# Side-chain swaps in a minibinder against a DUF3168 protein

The target was a DUF3168 domain-containing protein from Bacillota.

Target sequence: MIEVIIKNYLDSHLDVPSFLERPEKPPKQYILIEKTGSSKNDHINSATLAFQSYAESLFEAATLNEKLKNALEELIYEANVSKAKLNTDYNFTDPETKEYRYQAVYDFTF

Starting binder: RSRADYVLDGEIFAEVAQEMLEQVEKKGSRGEGAERVRRAAREVKRRAERVVREAEGMSLRELDRRISRIDRAFEAALAMFQELAAR

In silico complex, binder last:
């Protein structure tokens, strides 16, 4: 499963933990990984994943998002992923809880 | 997304741009790289403050467009800041 492969990659390359489900007692900084879509054509797998970088301030969340993007751009050299492309990223702070987060959406081919 | 949500985004971008300016000052960074970061951060802050100030006269679509452009400008400023900090 692509999201497990990417989680393990991020956990080995970043000093901030990543999760496939929101933890009950989240750390002060973490990455949440969500698969939003996938397909398979002619033995080529595609998936779209959203990465939410959580921190105690927008500055820290944005900084973590930059580190996440840098790590993902190196993924194709270390895993069975042939393409990792940034679709978009943006401030994704929760307006009700004011929980600071940045979201990066990536398209993968594997 | 509501008008209040976009106003919150504007407030947060203004605050984070100000934090970036304070970080550049704290490091005592000088030269062309530091000036580019300061100029970019000031521009982000200016645009964000305008959104907060003028939100009642803007449509939700205009607010969305302006906040998205501020986000792009902030990320560009942050990339320059991180390059400066790595020296």

All structures and changes in binding described here came from computation, not from experiment.

## Helix 3 and the target's strands

Round 1 made the swap R72F in binder helix 3, where Arg72 formed a salt bridge with target Asp89 and a hydrogen bond to its backbone. In this variant, the predicted hold on the target was far weaker, and the starting design remained the reference, the best design so far. No reliable binding pose emerged, probably because phenylalanine could supply neither the positive charge nor the hydrogen bond.

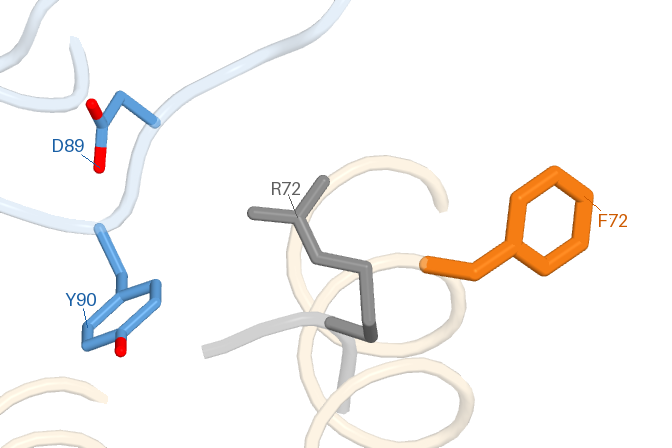
R72F beside target Asp89 and Tyr90, with the old side chain in gray, the new one in orange and target residues in blue. Dashes in these pictures mark polar contacts in a single prediction; a bond that most other predictions lack is treated as absent in the text.

Round 2 combined D71N and Q82G. Binder Asp71 lay against target Tyr90 and Tyr102, hydrogen bonding to Tyr102 and the Asn91 backbone, while binder Gln82 touched target Glu66. As a result of the swaps, much predicted affinity was lost. The binder could not be placed with confidence. Removing the charge at 71 or introducing a helix-loosening glycine could each have been responsible.

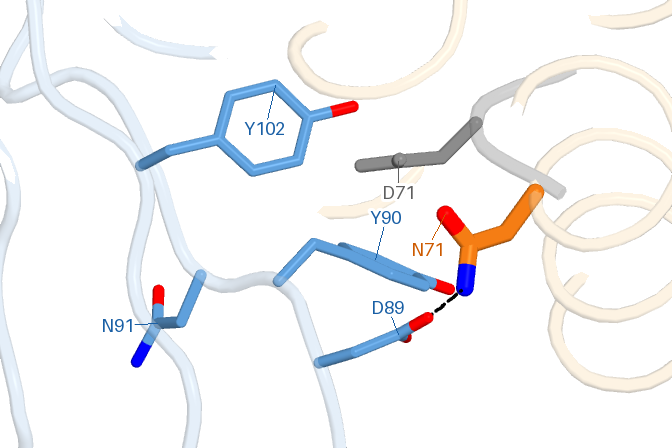
D71N with target Asp89, Tyr90, Asn91 and Tyr102.

Round 3 introduced F81M and Q82Y near the end of helix 3, where the old side chains met target Phe59 and Glu66, respectively. Set against the reference, the variant's computed binding was inferior. Binder Met81 still reached Phe59, but Tyr82 only grazed target Thr63, Glu66 and Lys67. The cost may have come from a lost aromatic contact, a poorly seated tyrosine, or both.

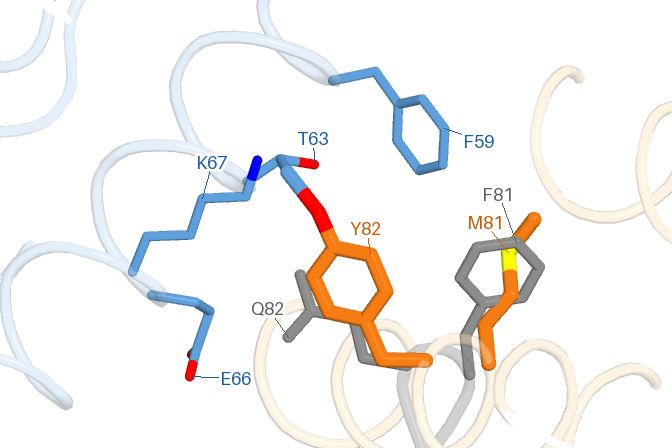
F81M and Q82Y with target Phe59, Thr63, Glu66 and Lys67.

Round 4 paired F13S in helix 1 with R72K. Binder Phe13 rested on target Leu58 and Asn91, and binder Arg72 engaged target Asp89. The variant's modelled hold was much weaker, with no dependable pose. Serine offered little nonpolar surface, and lysine kept the charge without arginine's flat array of hydrogen-bond donors, so either swap could have mattered.

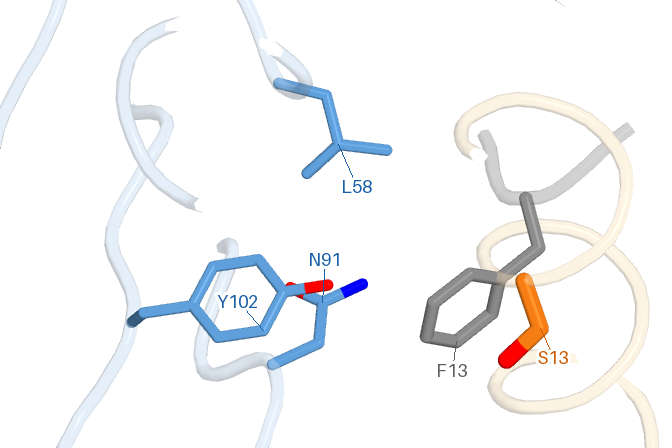
F13S with target Leu58, Asn91 and Tyr102.

Round 5 tested F74Q, replacing a binder ring that sat against target Ala62 and Tyr102. The swap brought a large loss of predicted affinity and left the binder's placement uncertain. A polar amide was probably a poor substitute for a hydrophobic ring spanning a target helix and strand.

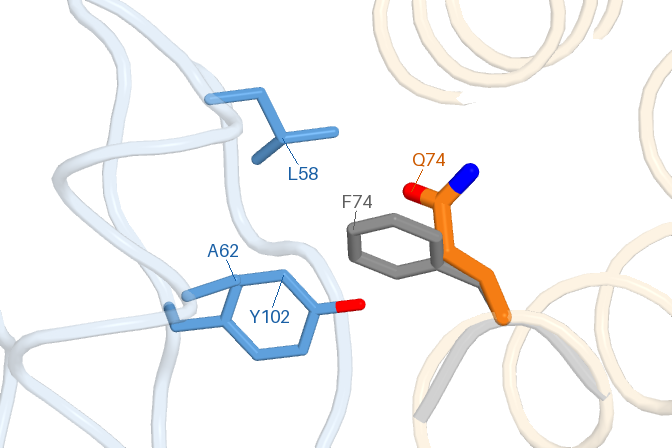
F74Q, laid onto the earlier design's pose, with target Leu58, Ala62 and Tyr102.

Round 6 made R72I, again replacing the binder's partner for target Asp89. Compared with the reference, predicted binding was far inferior, and no convincing complex formed. Together with R72F, this suggested that hydrophobic bulk, whether aromatic or aliphatic, could not replace the polar bonds to Asp89.

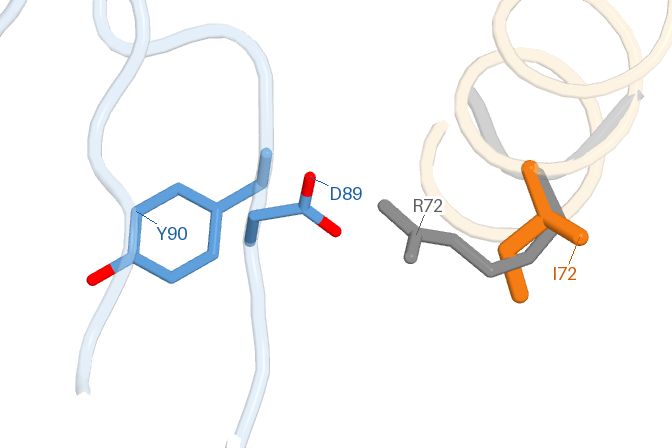
R72I, laid onto the earlier design's pose, with target Asp89 and Tyr90.

Round 7 applied D71L to the binder aspartate that hydrogen bonded to target Tyr102 and the Asn91 backbone. The variant's computed hold was far weaker, and its pose was unresolved. Leucine has a similar branched shape but no hydrogen-bond acceptor in its side chain, so it probably left those target groups unsatisfied.

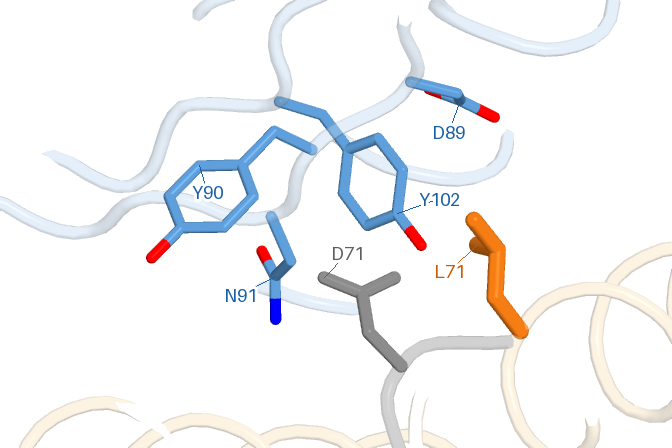
D71L with target Asp89, Tyr90, Asn91 and Tyr102.

## The charged surface around target Glu66, Lys69 and Asp89

Round 8 introduced A79R at a helix 3 alanine that had no consistent contact with the target. As a result, predicted affinity was gained, and the variant became the reference. Binder Arg79 lay along target Glu66 and formed a salt bridge with it. That pairing apparently outweighed any repulsion from the nearby target Lys69.

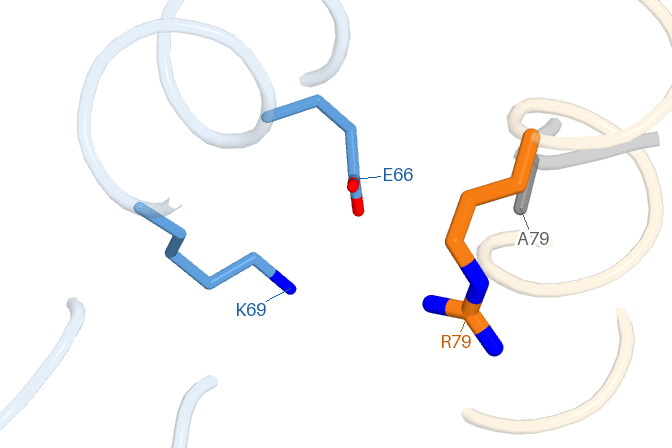
A79R with target Glu66 and Lys69.

Round 9 combined D71F and R72K, replacing the binder residues that bonded to target Asp89, Asn91 and Tyr102. Against the new reference, modelled binding was far inferior, and no trustworthy pose was found. Losing the aspartate's hydrogen bonds might have been enough, as D71L suggested, but the lysine's share could not be separated.

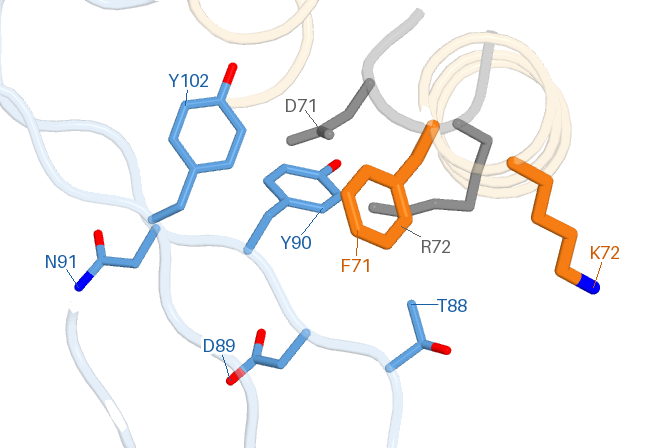
D71F and R72K with target Thr88, Asp89, Tyr90, Asn91 and Tyr102.

Round 10 made D9S and E75N. Binder Asp9, in helix 1, only brushed target Asn91. Binder Glu75 formed a salt bridge with target Lys69 and touched Tyr102, but also lay near the target's acidic Glu66 and Asp89. The predicted hold was much weaker, with no settled pose. The bridge to Lys69 may have been worth more than relief from like charges, although D9S could also have contributed.

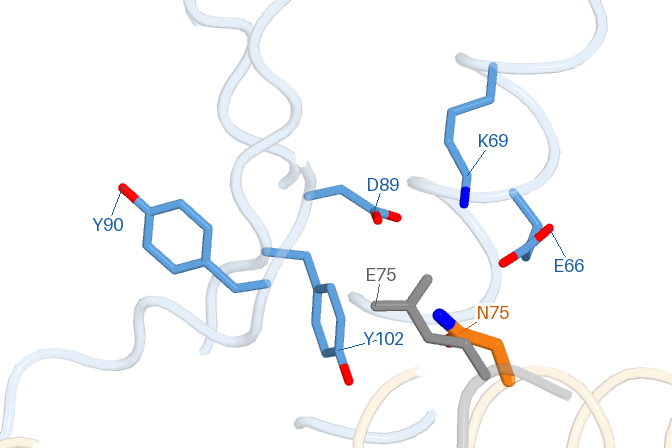
E75N with target Glu66, Lys69, Asp89, Tyr90 and Tyr102.

## The target's Pro95 loop and its flanking strands

Round 11 brought together L8F in helix 1 and Q82L in helix 3. In the reference, binder Leu8 touched target Pro95, and binder Gln82 made only glancing contact with target Thr63. The swaps yielded a gain in predicted affinity, and both were carried forward. Phe8 spread across target Thr93, Pro95 and Lys98, and Leu82 settled against target Thr63 and Glu66, though binder Asp5 lost contact with Pro95. Aromatic rings often stack well on proline, and leucine can cover the carbon atoms of polar side chains, so either swap might have helped.

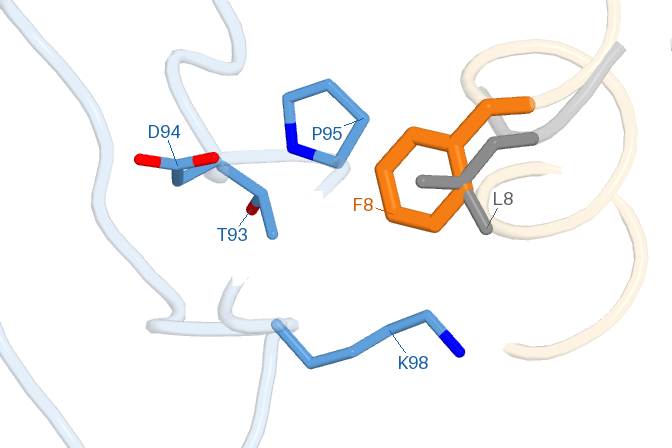
L8F with target Thr93, Asp94, Pro95 and Lys98.

Round 12 tested D71E, lengthening the binder acid that met target Tyr90, Asn91 and Tyr102. Beside the reference, its computed binding was inferior. Glu71 kept the Tyr90 contact and the bond to the Asn91 backbone but lost Tyr102, which hydrogen bonded to binder Glu75 instead. Binder Phe74 also parted from Tyr102. With the charge unchanged, the likely cause was a side chain too long for the site.

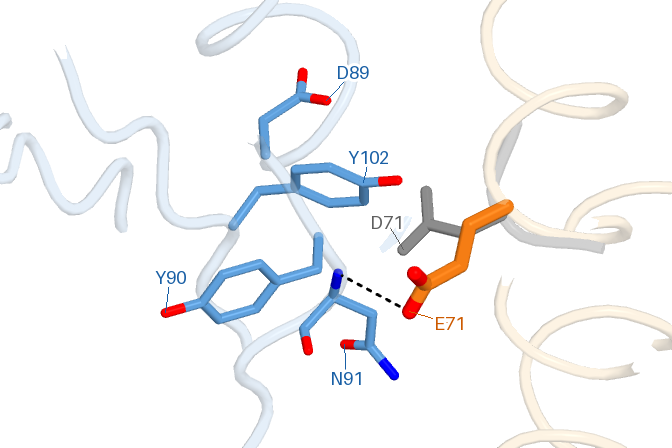
D71E with target Asp89, Tyr90, Asn91 and Tyr102.

## The helical patch around target Leu58 and Phe59

Round 13 made E19L at a helix 1 glutamate that leaned on target Phe59. The predicted hold was essentially unchanged, and the swap was not kept. Binder Leu19 touched the same ring, suggesting that glutamate's methylene groups already supplied most of the useful contact.

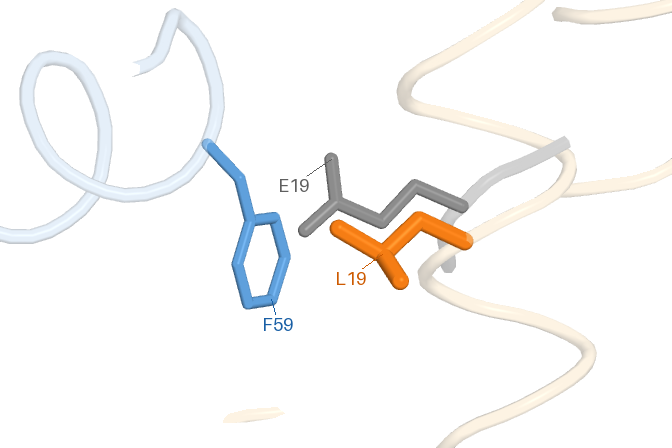
E19L with target Phe59.

Round 14 paired F13M with E19Q, at binder positions then touching target Asn91 and Phe59, respectively. Much modelled affinity was lost, and the complex had no well-defined arrangement. Since position 19 had tolerated leucine, loss of the rigid ring at 13 seemed the likelier cause, though neither swap was tested alone.

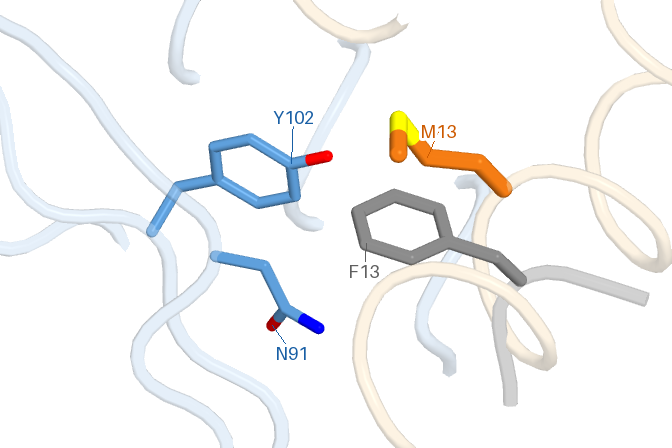
F13M with target Asn91 and Tyr102.

Round 15 introduced L78K where binder Leu78 nestled against target Phe59, Ala62 and Glu66. Set against the reference, predicted binding was far inferior, with no reliable placement. Although Glu66 offered a possible partner, burying a charge beside Phe59 and Ala62 probably cost more than a salt bridge could repay.

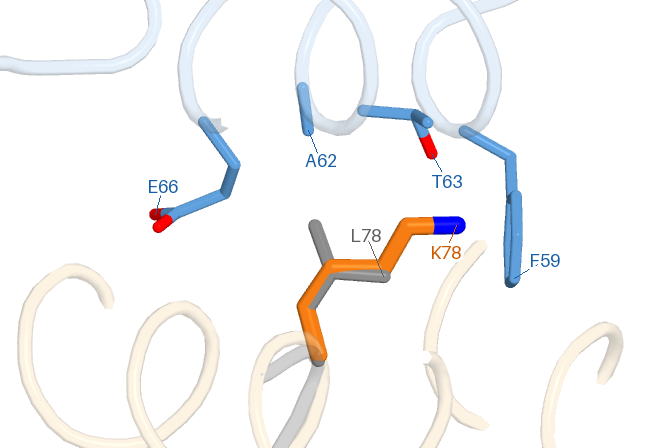
L78K, laid onto the earlier design's pose, with target Phe59, Ala62, Thr63 and Glu66.

Round 16 made V16A at a helix 1 valine in contact with target Leu58 and Phe59. In this variant the computed hold was stronger, and it became the reference. Ala16 kept both contacts, and binder Gln23 and Phe74 now reached Phe59 as well. Meanwhile, Phe74 left target Tyr102, and binder Glu19 approached the like-charged target Glu60. Alanine, smaller than valine and better suited to a helix, may have let the binder close more snugly around Phe59.

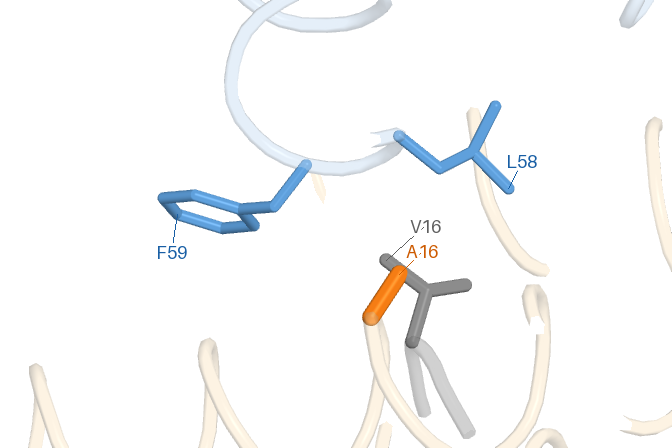
V16A with target Leu58 and Phe59.

Round 17 combined F13Q and L78N. Binder Phe13 covered target Leu58 and Asn91, while binder Leu78 met target Phe59, Ala62 and Glu66. Predicted affinity was lost as a result, and the reference stood. Gln13 scarcely reached Leu58, and Asn78 traded leucine's packing for a hydrogen bond to the Ala62 backbone. Binder Asp9 also lost its hydrogen bond to target Asn91, and binder Asp71 its contact with target Tyr90. New polar bonds, including one from binder Glu75 to target Asn65, apparently did not make up for these losses. The contacts did not explain why this pair cost less than the swaps of rounds 14 and 15.

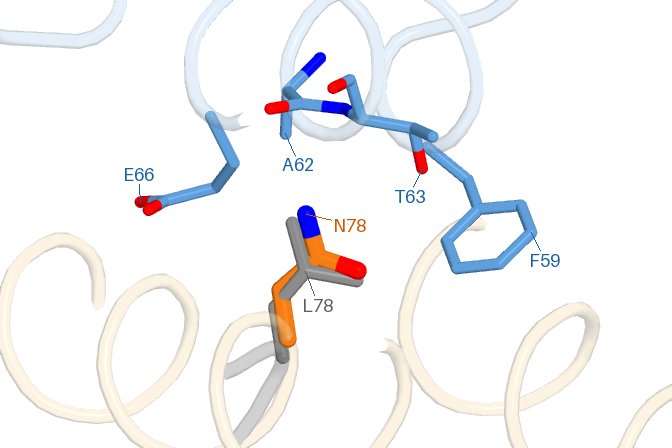
L78N with target Phe59, Ala62, Thr63 and Glu66.

## The interface as a whole

The best design was that of round 16, carrying L8F, V16A, A79R and Q82L. It was predicted to bind far better than the start, through a confidently modelled interface.

Final binder: RSRADYVFDGEIFAEAAQEMLEQVEKKGSRGEGAERVRRAAREVKRRAERVVREAEGMSLRELDRRISRIDRAFEAALRMFLELAAR

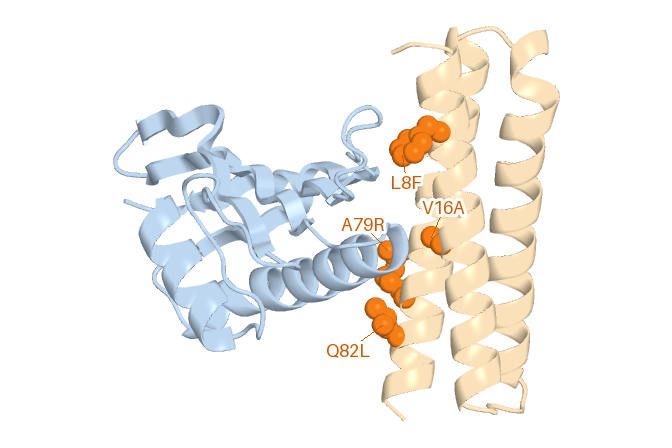
The final complex, with the target in pale blue, the binder in pale orange and side chains that differ from the start as orange spheres.

Along the target's strands, the predictions favored precise polar partners: a short acid at binder position 71 for target Tyr102 and the Asn91 backbone, and arginine at 72 for target Asp89. Beside these, they favored arginine at 79 for target Glu66 and, less certainly, glutamate at 75 for target Lys69.

Around target Leu58, Phe59 and Ala62, they favored hydrophobic side chains of fitting size: phenylalanine at binder position 74, leucine at 78, a small alanine at 16 and probably phenylalanine at 13. At the edges, phenylalanine at 8 and leucine at 82 were favored as a pair, while position 19 accepted glutamate or leucine.

The changes to avoid, by these predictions, were nonpolar residues at binder positions 71 and 72, a longer acid at 71, and polar or charged residues at 74 and 78.